# Fitting a minibinder to a bacterial DUF971 domain

A tryptophan on a helix, set among strands and loops, was the most distinctive residue of the site considered here. It belonged to the target, a bacterial DUF971 domain-containing protein, against which a 72-residue minibinder was varied. All structures and binding outcomes below were computed, and none was measured.

Target sequence: MGVNKKTFAKEVSVNTAEQTLTIIWGDGHQTVFPLEGLRKSCPCAVCAGGHENMGKPIDPDIFKKPPTQTWTITNLEEMGNYAVQIYWGDGHNTGIYQWESLRSMCPCDICQPE

Starting binder sequence: GEIYELVNDDETIRLRLDRRRQSSSVTRYTFRDENGNQLEIFLLSERAREFLRRGELDGRYNGQPYRLRRVN

Computed backbone of the complex, before any changes:
């Protein structure tokens, strides 16, 4: 089995002025996440409200909400070949975002038709 | 320091590299535009090596596709 290009991240960029994180995938698709929604969808136990809530589906409307504050990302770190750990400027760093989950959450009209 | 340009069909934006930090799996580039706005690009290992070698990278800035290239 080869690498799944749809969930293979080639590049991640963060634009603080636009408050977005962008992923370029191996299949050429581009995902743009508002930082507000990305921070609010953190999958860690604390943000999910307990270990039993980890892995539950994220409300897709979370990426449509206007930002409530300015967010920063201070670091990214790959976790094996399956996920990325995001280090937020508020000190939160326990969120492990799986690449497959990030691709499935892509808020564009193609990935999330109404 | 190192000067880069973001180039697309309509404009060229000048960027100064403030910092480059490398970890085992990610290279972080911190740029500033003429207005002081910060752009950060986190390149995974293979893309970081390609960018360093070629001086060019395709990406996204302000919702637009772009080519980032070193000019000095």

Each mutant was made from the best design so far, called the template, and compared with it. Substitutions were always in the binder.

## The binder's fourth and fifth strands

The first mutant changed R to F at position 60, in the fifth strand. The starting design could not be placed reliably on the target, so the arginine had no assignable partners. Predicted binding was about the same, and the template was retained. Trading a positive charge for an aromatic ring left the placement unresolved.

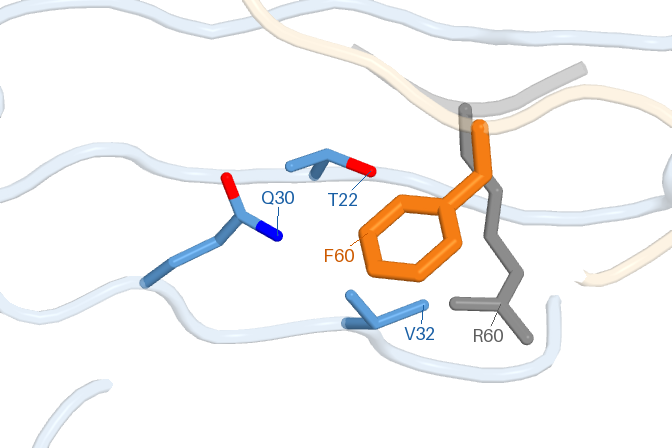
R to F at position 60, with the old binder overlaid on the new pose, the old side chain gray, the new one orange and target T22, Q30 and V32 blue. Each close-up shows one of several predicted models, with close polar atoms joined by dashes; the description keeps to bonds found in a majority of the models.

In the fourth strand, F to A at position 42 reduced a large ring, whose contacts were likewise unknown, to a methyl group. This mutant ranked worse and was set aside. Neither complex was modelled well enough to suggest why.

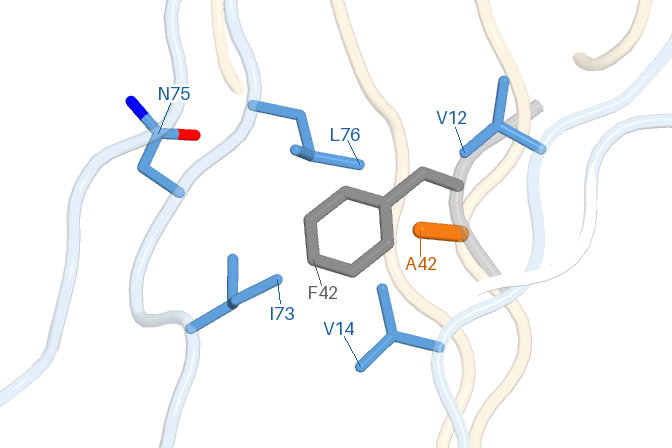
F to A at position 42, with target V12, V14, I73, N75 and L76.

Two residues along, L to F at position 44 put an aromatic ring in place of a branched side chain with no established partners. The substitution was computed to be favorable, and the mutant became the template. The binder now took up a defined position, with F44 against target E11, V12, E78 and W99. The broad ring probably helped anchor it by covering the nonpolar valine and tryptophan surfaces.

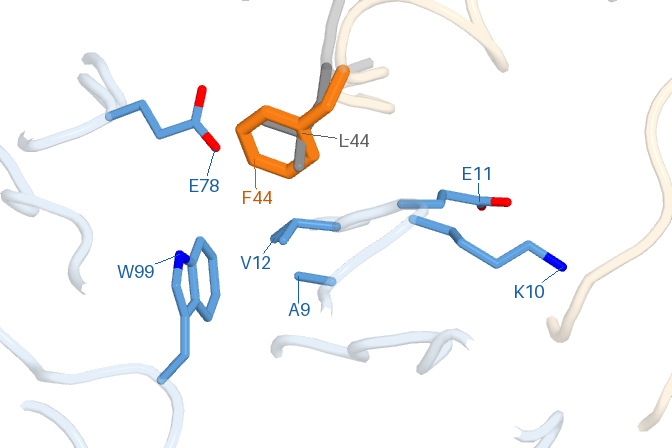
L to F at position 44, among target residues including E11, V12, E78 and W99.

Next came F to I at position 42. In the new template, this phenylalanine lay against target V12, V14 and L76, and its backbone formed a hydrogen bond with that of V12. Predicted binding was weaker with isoleucine. The binder lost its defined placement, suggesting that hydrophobic character alone was insufficient here in this template.

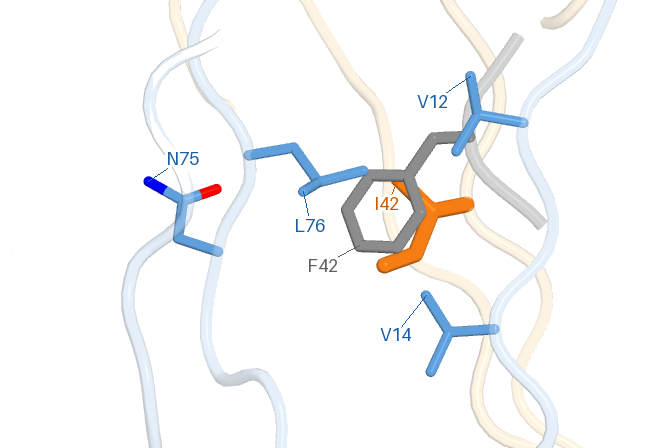
F to I at position 42, beside target V12, V14, N75 and L76.

F to L at position 42 offered the same target patch a side chain that branched farther from the backbone. It too ranked worse, so F42 stayed. With no dependable model of the mutant complex, the loss could not be traced to a particular contact.

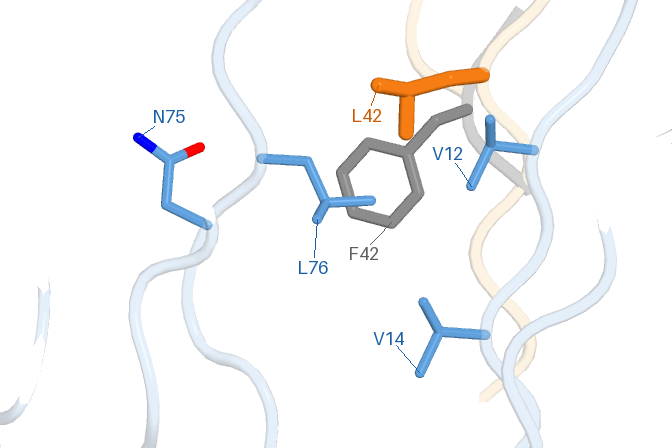
F to L at position 42, beside target V12, V14, N75 and L76.

In the fifth strand, L to Y at position 57 enlarged a residue that only grazed target E11. The change was predicted to diminish binding and was dropped. The binder's placement again became uncertain, an effect that the leucine's marginal contact did not explain.

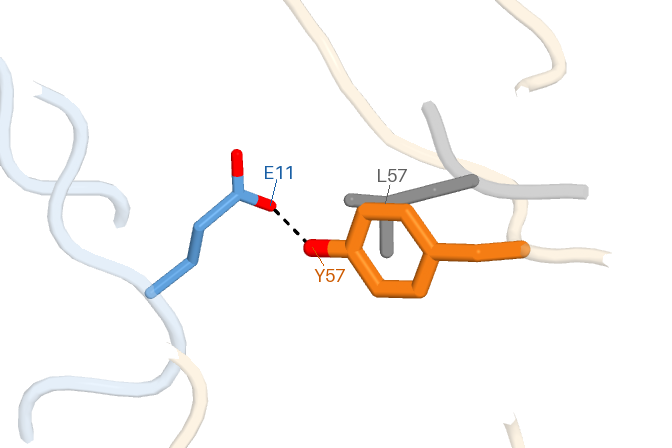
L to Y at position 57, shown with target E11.

F to V at position 44 shortened the side chain resting on target E11, V12, E78 and W99. Valine was computed to be unfavorable, and the template kept its phenylalanine. No reliable arrangement emerged, plausibly because valine was too short to span the surface that the ring had covered.

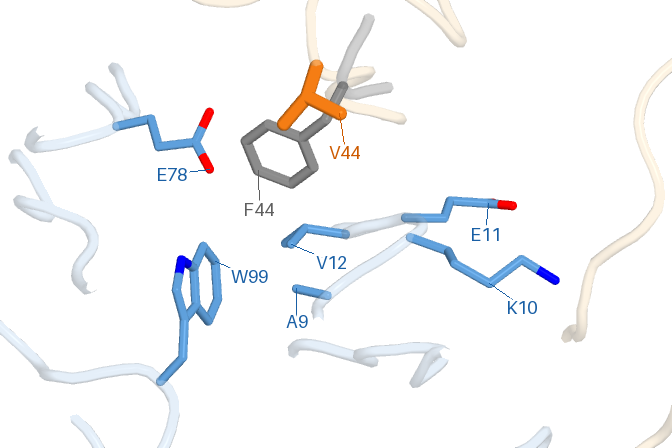
F to V at position 44, with target residues including V12, E78 and W99.

## Along the paired backbones

The binder's fourth strand ran alongside a target strand, joined to it by backbone hydrogen bonds. Within this stretch, E to L at position 40 replaced a glutamate whose only contact was its backbone bond to target V14. Predicted binding was stronger, and L40 entered the template.

Leucine preserved the bond and added side-chain packing against V14, while binder F44 gained both packing and a backbone bond with target K10. A nonpolar side chain probably suited the neighboring valine better than a carboxylate, which is costly to remove from water.

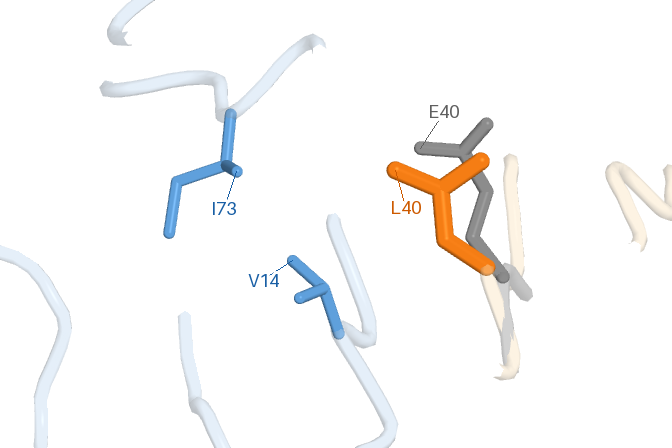
E to L at position 40, near target V14 and I73.

Q to E at position 38 introduced a negative charge at a residue whose backbone bonded to that of target T16. The substitution was predicted to be tolerated, with no real gain, and Q38 remained. Glutamate made the same bond, as might be expected of an interaction that used no side-chain atoms.

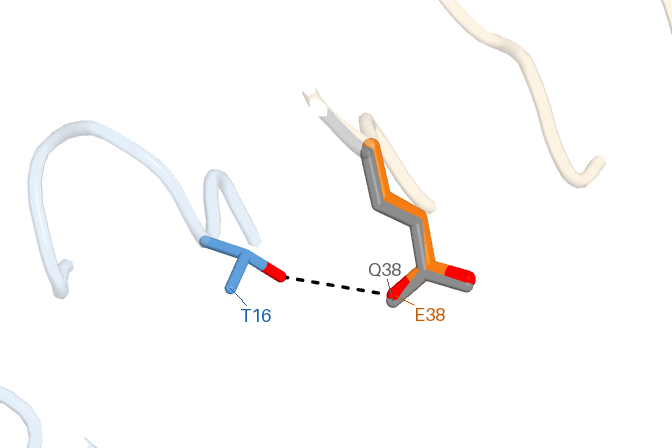
Q to E at position 38, next to target T16.

A double mutant combined F to H at position 44 with Y to W at position 61. Binder F44 had touched target K10, E11, V12, E78 and W99, while Y61, in the fifth strand, had rested on target N15. Together the substitutions ranked worse, and neither was kept.

H44 retained the backbone bond to target K10 but packed only against F8 and K10. W61 contacted target S13 and N15 and formed a hydrogen bond to E18. Elsewhere, the binder gained contacts with target E11 and lost others with T74 and N75. Withdrawal of the more polar histidine from target V12 and W99 may have outweighed the gains, although the two substitutions were not tested separately.

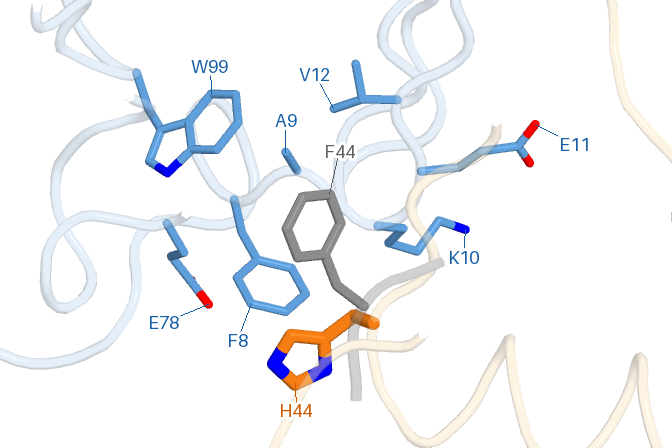
F to H at position 44, with target residues including F8, K10, V12 and W99.

On its own, F to M at position 44 exchanged that same ring, with its contacts around target V12 and W99, for a flexible nonpolar chain. This was predicted to be damaging, and the template stood. Methionine kept the backbone bond and touched target A9, K10, E78 and W99, but lost E11 and V12. Reaching the tryptophan was apparently not enough without the wider coverage of a flat ring.

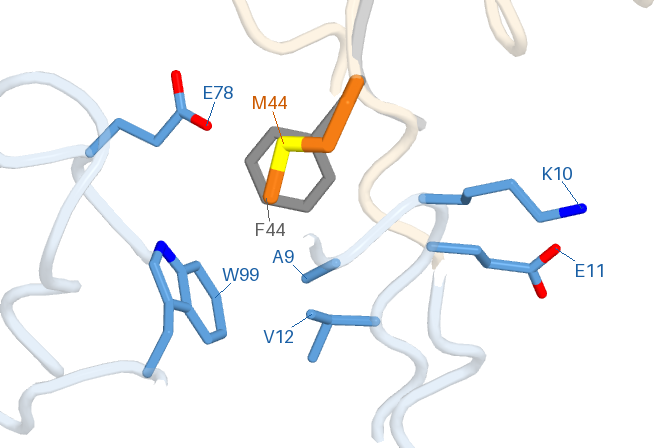
F to M at position 44, with target A9, K10, E11, V12, E78 and W99.

F to A at position 42 was then made in the template carrying L40 and F44, where the ring lay against target V12, N75 and L76. The mutant ranked far better and became the template. Alanine kept only the backbone bond to target V12, but its neighbors rearranged. Binder L40 moved its packing from target V14 to L76, and binder R28 shifted its hydrogen bond from the backbone of target T74 to that of L76.

Removing the ring may have let L40 reach L76 and the strands settle together. The same substitution had ranked worse in the starting design, which lacked both L40 and F44. A small residue here therefore seemed useful only when its neighbors could supply the packing.

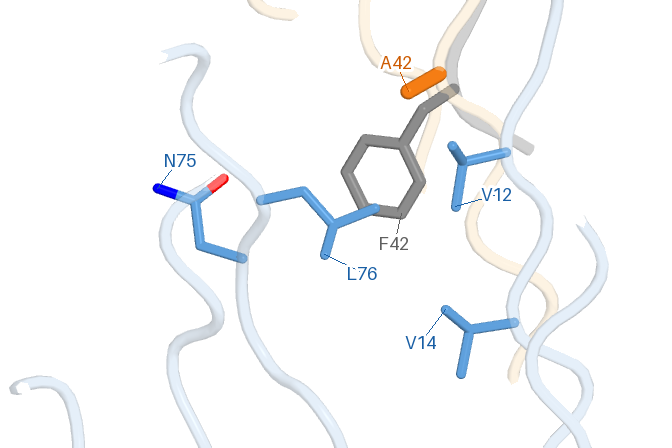
F to A at position 42, with target V12, V14, N75 and L76.

F to Q at position 44 placed a polar amide where the ring now contacted target A9, K10, V12 and W99. Predicted binding was far weaker, and the mutant was discarded. Glutamine held the backbone bond to target K10 but, like histidine, packed only against F8 and K10. Binder S25 also lost its hydrogen bond to target E78. The amide was probably a poor match for the nonpolar surface of target V12 and W99.

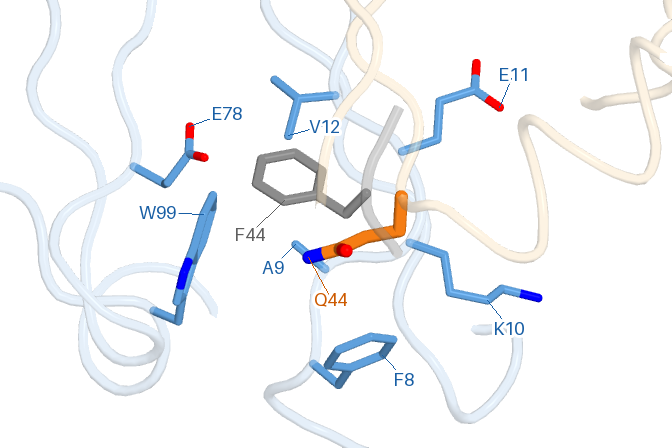
F to Q at position 44, with target residues including F8, K10, V12 and W99.

## The flanks of the strand pair

Two arginines were introduced together, by V to R at position 26 and N to R at position 37. Binder V26, in the third strand, had leaned on target E78, and N37, in the fourth, on target A17. The pair was computed to be strongly unfavorable and was not carried forward.

Both arginines kept those contacts, and R26 added a salt bridge to E78. However, binder S25 lost its hydrogen bond to that glutamate, and binder Y61 and N62 lost their packing against target N15 and E18, respectively. The salt bridge and a few gains elsewhere apparently failed to compensate, though neither substitution could be blamed individually.

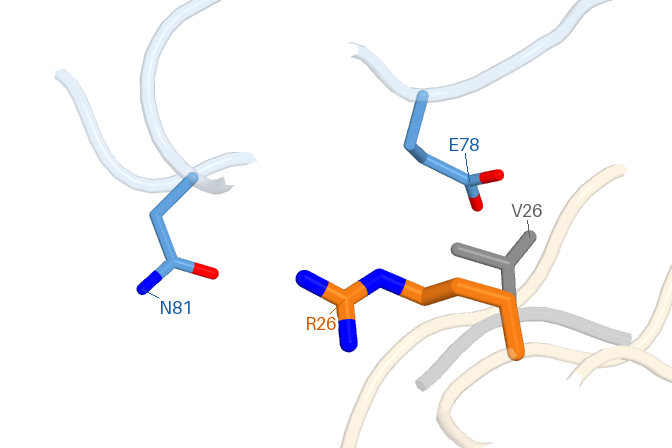
V to R at position 26, near target E78 and N81.

R to D at position 60 reversed the charge of a side chain that lay against target Q30. The mutant ranked worse, leaving R60 in place. Aspartate made only glancing contact with target T22, I24 and Q30. Its shorter reach or negative charge may have been responsible, whereas the earlier neutral result with phenylalanine came from a binder with no defined interface to disturb.

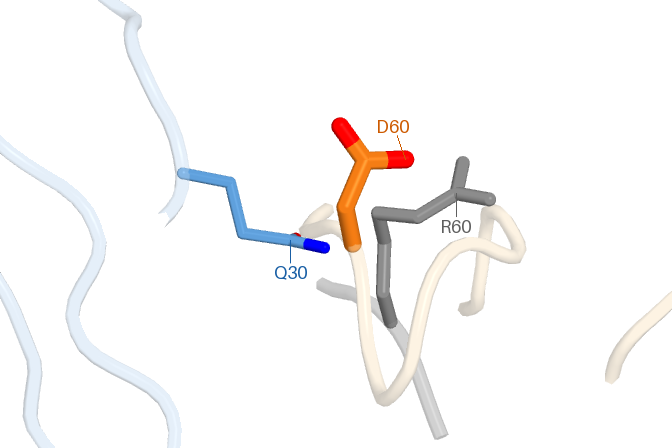
R to D at position 60, shown with target Q30.

In the second strand, R to L at position 21 replaced an arginine that just brushed target N75. Leucine was predicted to diminish binding and was rejected. It made no persistent contact with the target, and so small a change at the interface offered little explanation.

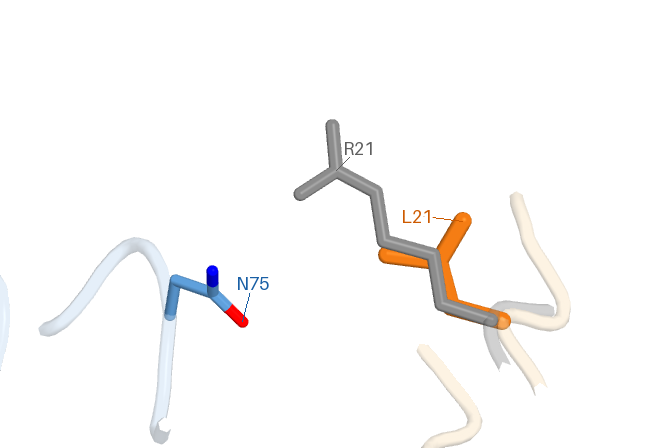
R to L at position 21, shown with target N75.

Another double mutant joined V to M at position 26 with G to F at position 59. The valine had touched target E78, while the glycine, in the fifth strand, had no lasting target partner. The combination was predicted to boost binding greatly, and both substitutions entered the template.

M26 extended across target E77 and E78, and F59 covered target E11 and S13. Binder R28 gained a hydrogen bond to target N75, and binder R47 gained packing against target E11 as binder I41 lost it. The larger side chains probably filled space on either flank, where even glutamates offer methylene groups for packing. How the benefit divided between them remained unknown.

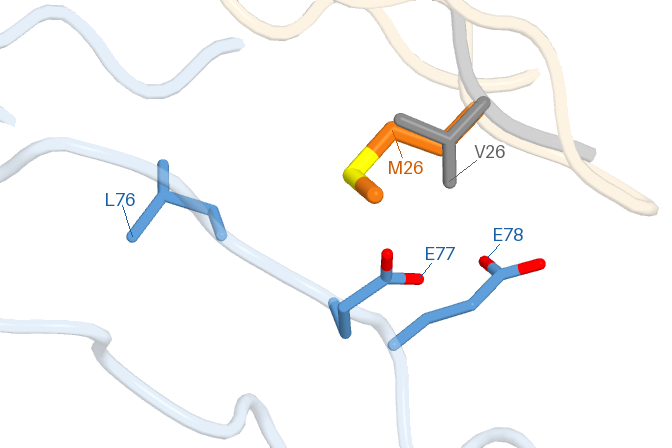
V to M at position 26, beside target L76, E77 and E78.

## Around target K10 and E11

In the binder's helix, R to Q at position 47 removed the charge from a residue that lay against target K10 and E11 and formed a salt bridge with the latter. Predicted binding was essentially unchanged, so the template kept R47. Glutamine made a hydrogen bond to E11 instead, suggesting that a neutral polar partner could serve about as well as a charged one.

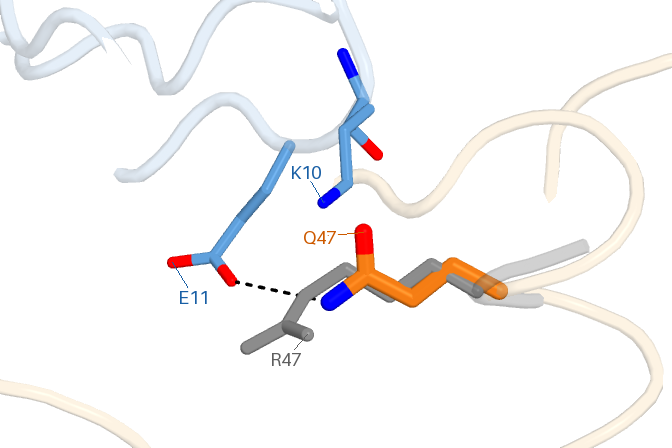
R to Q at position 47, near target K10 and E11.

F to Y at position 44 added a hydroxyl to the ring seated against target A9, K10, V12 and W99. The mutant ranked worse, and phenylalanine was retained. Tyrosine kept the backbone bond, touched target F8, A9, K10 and E78, and formed a hydrogen bond to E78, but it left V12 and W99. Binder Q38 also lost its bond to the backbone of target I73. Accommodating the hydroxyl probably drew the ring away from its nonpolar partners.

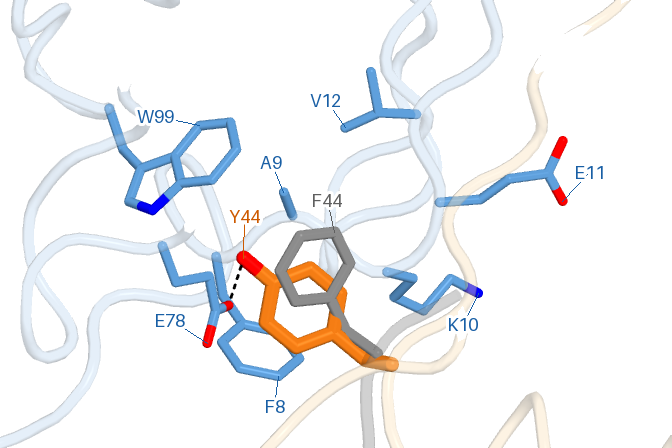
F to Y at position 44, with target residues including F8, V12, E78 and W99.

## The interface as a whole

The best design carried five substitutions: V to M at position 26, E to L at position 40, F to A at position 42, L to F at position 44 and G to F at position 59. It ranked far better than the starting design, and its interface was predicted with confidence.

Final binder sequence: GEIYELVNDDETIRLRLDRRRQSSSMTRYTFRDENGNQLLIALFSERAREFLRRGELDFRYNGQPYRLRRVN

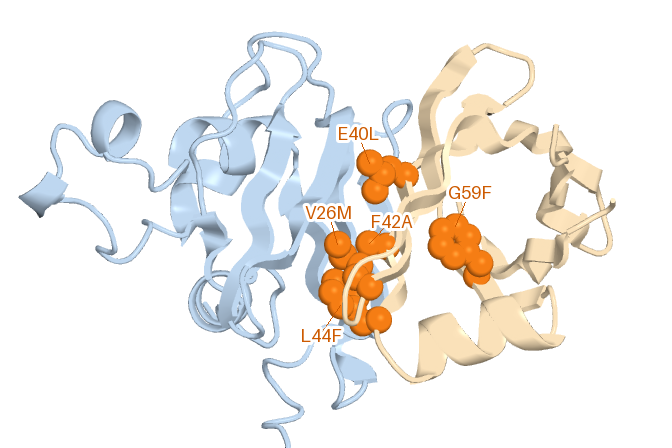
The final complex, with the target pale blue, the binder pale orange and the side chains that differ from the start as orange spheres.

The predictions favored a binder strand paired with the target's backbone, with binder positions 38, 40, 42 and 44 bonded to target T16, V14, V12 and K10, respectively. Along it, they preferred phenylalanine at position 44 to cover target V12 and W99, nonpolar leucine at 40 and, once those two were present, a small alanine at 42. On the flanks, they favored a long nonpolar methionine at 26 together with an aromatic ring at 59. Binder S23, S25 and R28 supplied polar contacts to the target stretch from N75 to E78, and position 47 accepted either arginine or glutamine opposite target E11.

The predictions argued against aliphatic or polar replacements at position 44, even tyrosine, and against aspartate at 60, leucine at 21, tyrosine at 57 and paired arginines at 26 and 37. Isoleucine and leucine at 42 were also disfavored in the template where they were tried. Overall, modelled binding benefited most from closely fitted nonpolar side chains around the paired backbones, and a new hydrogen bond or salt bridge was no assurance of a gain when existing contacts were lost.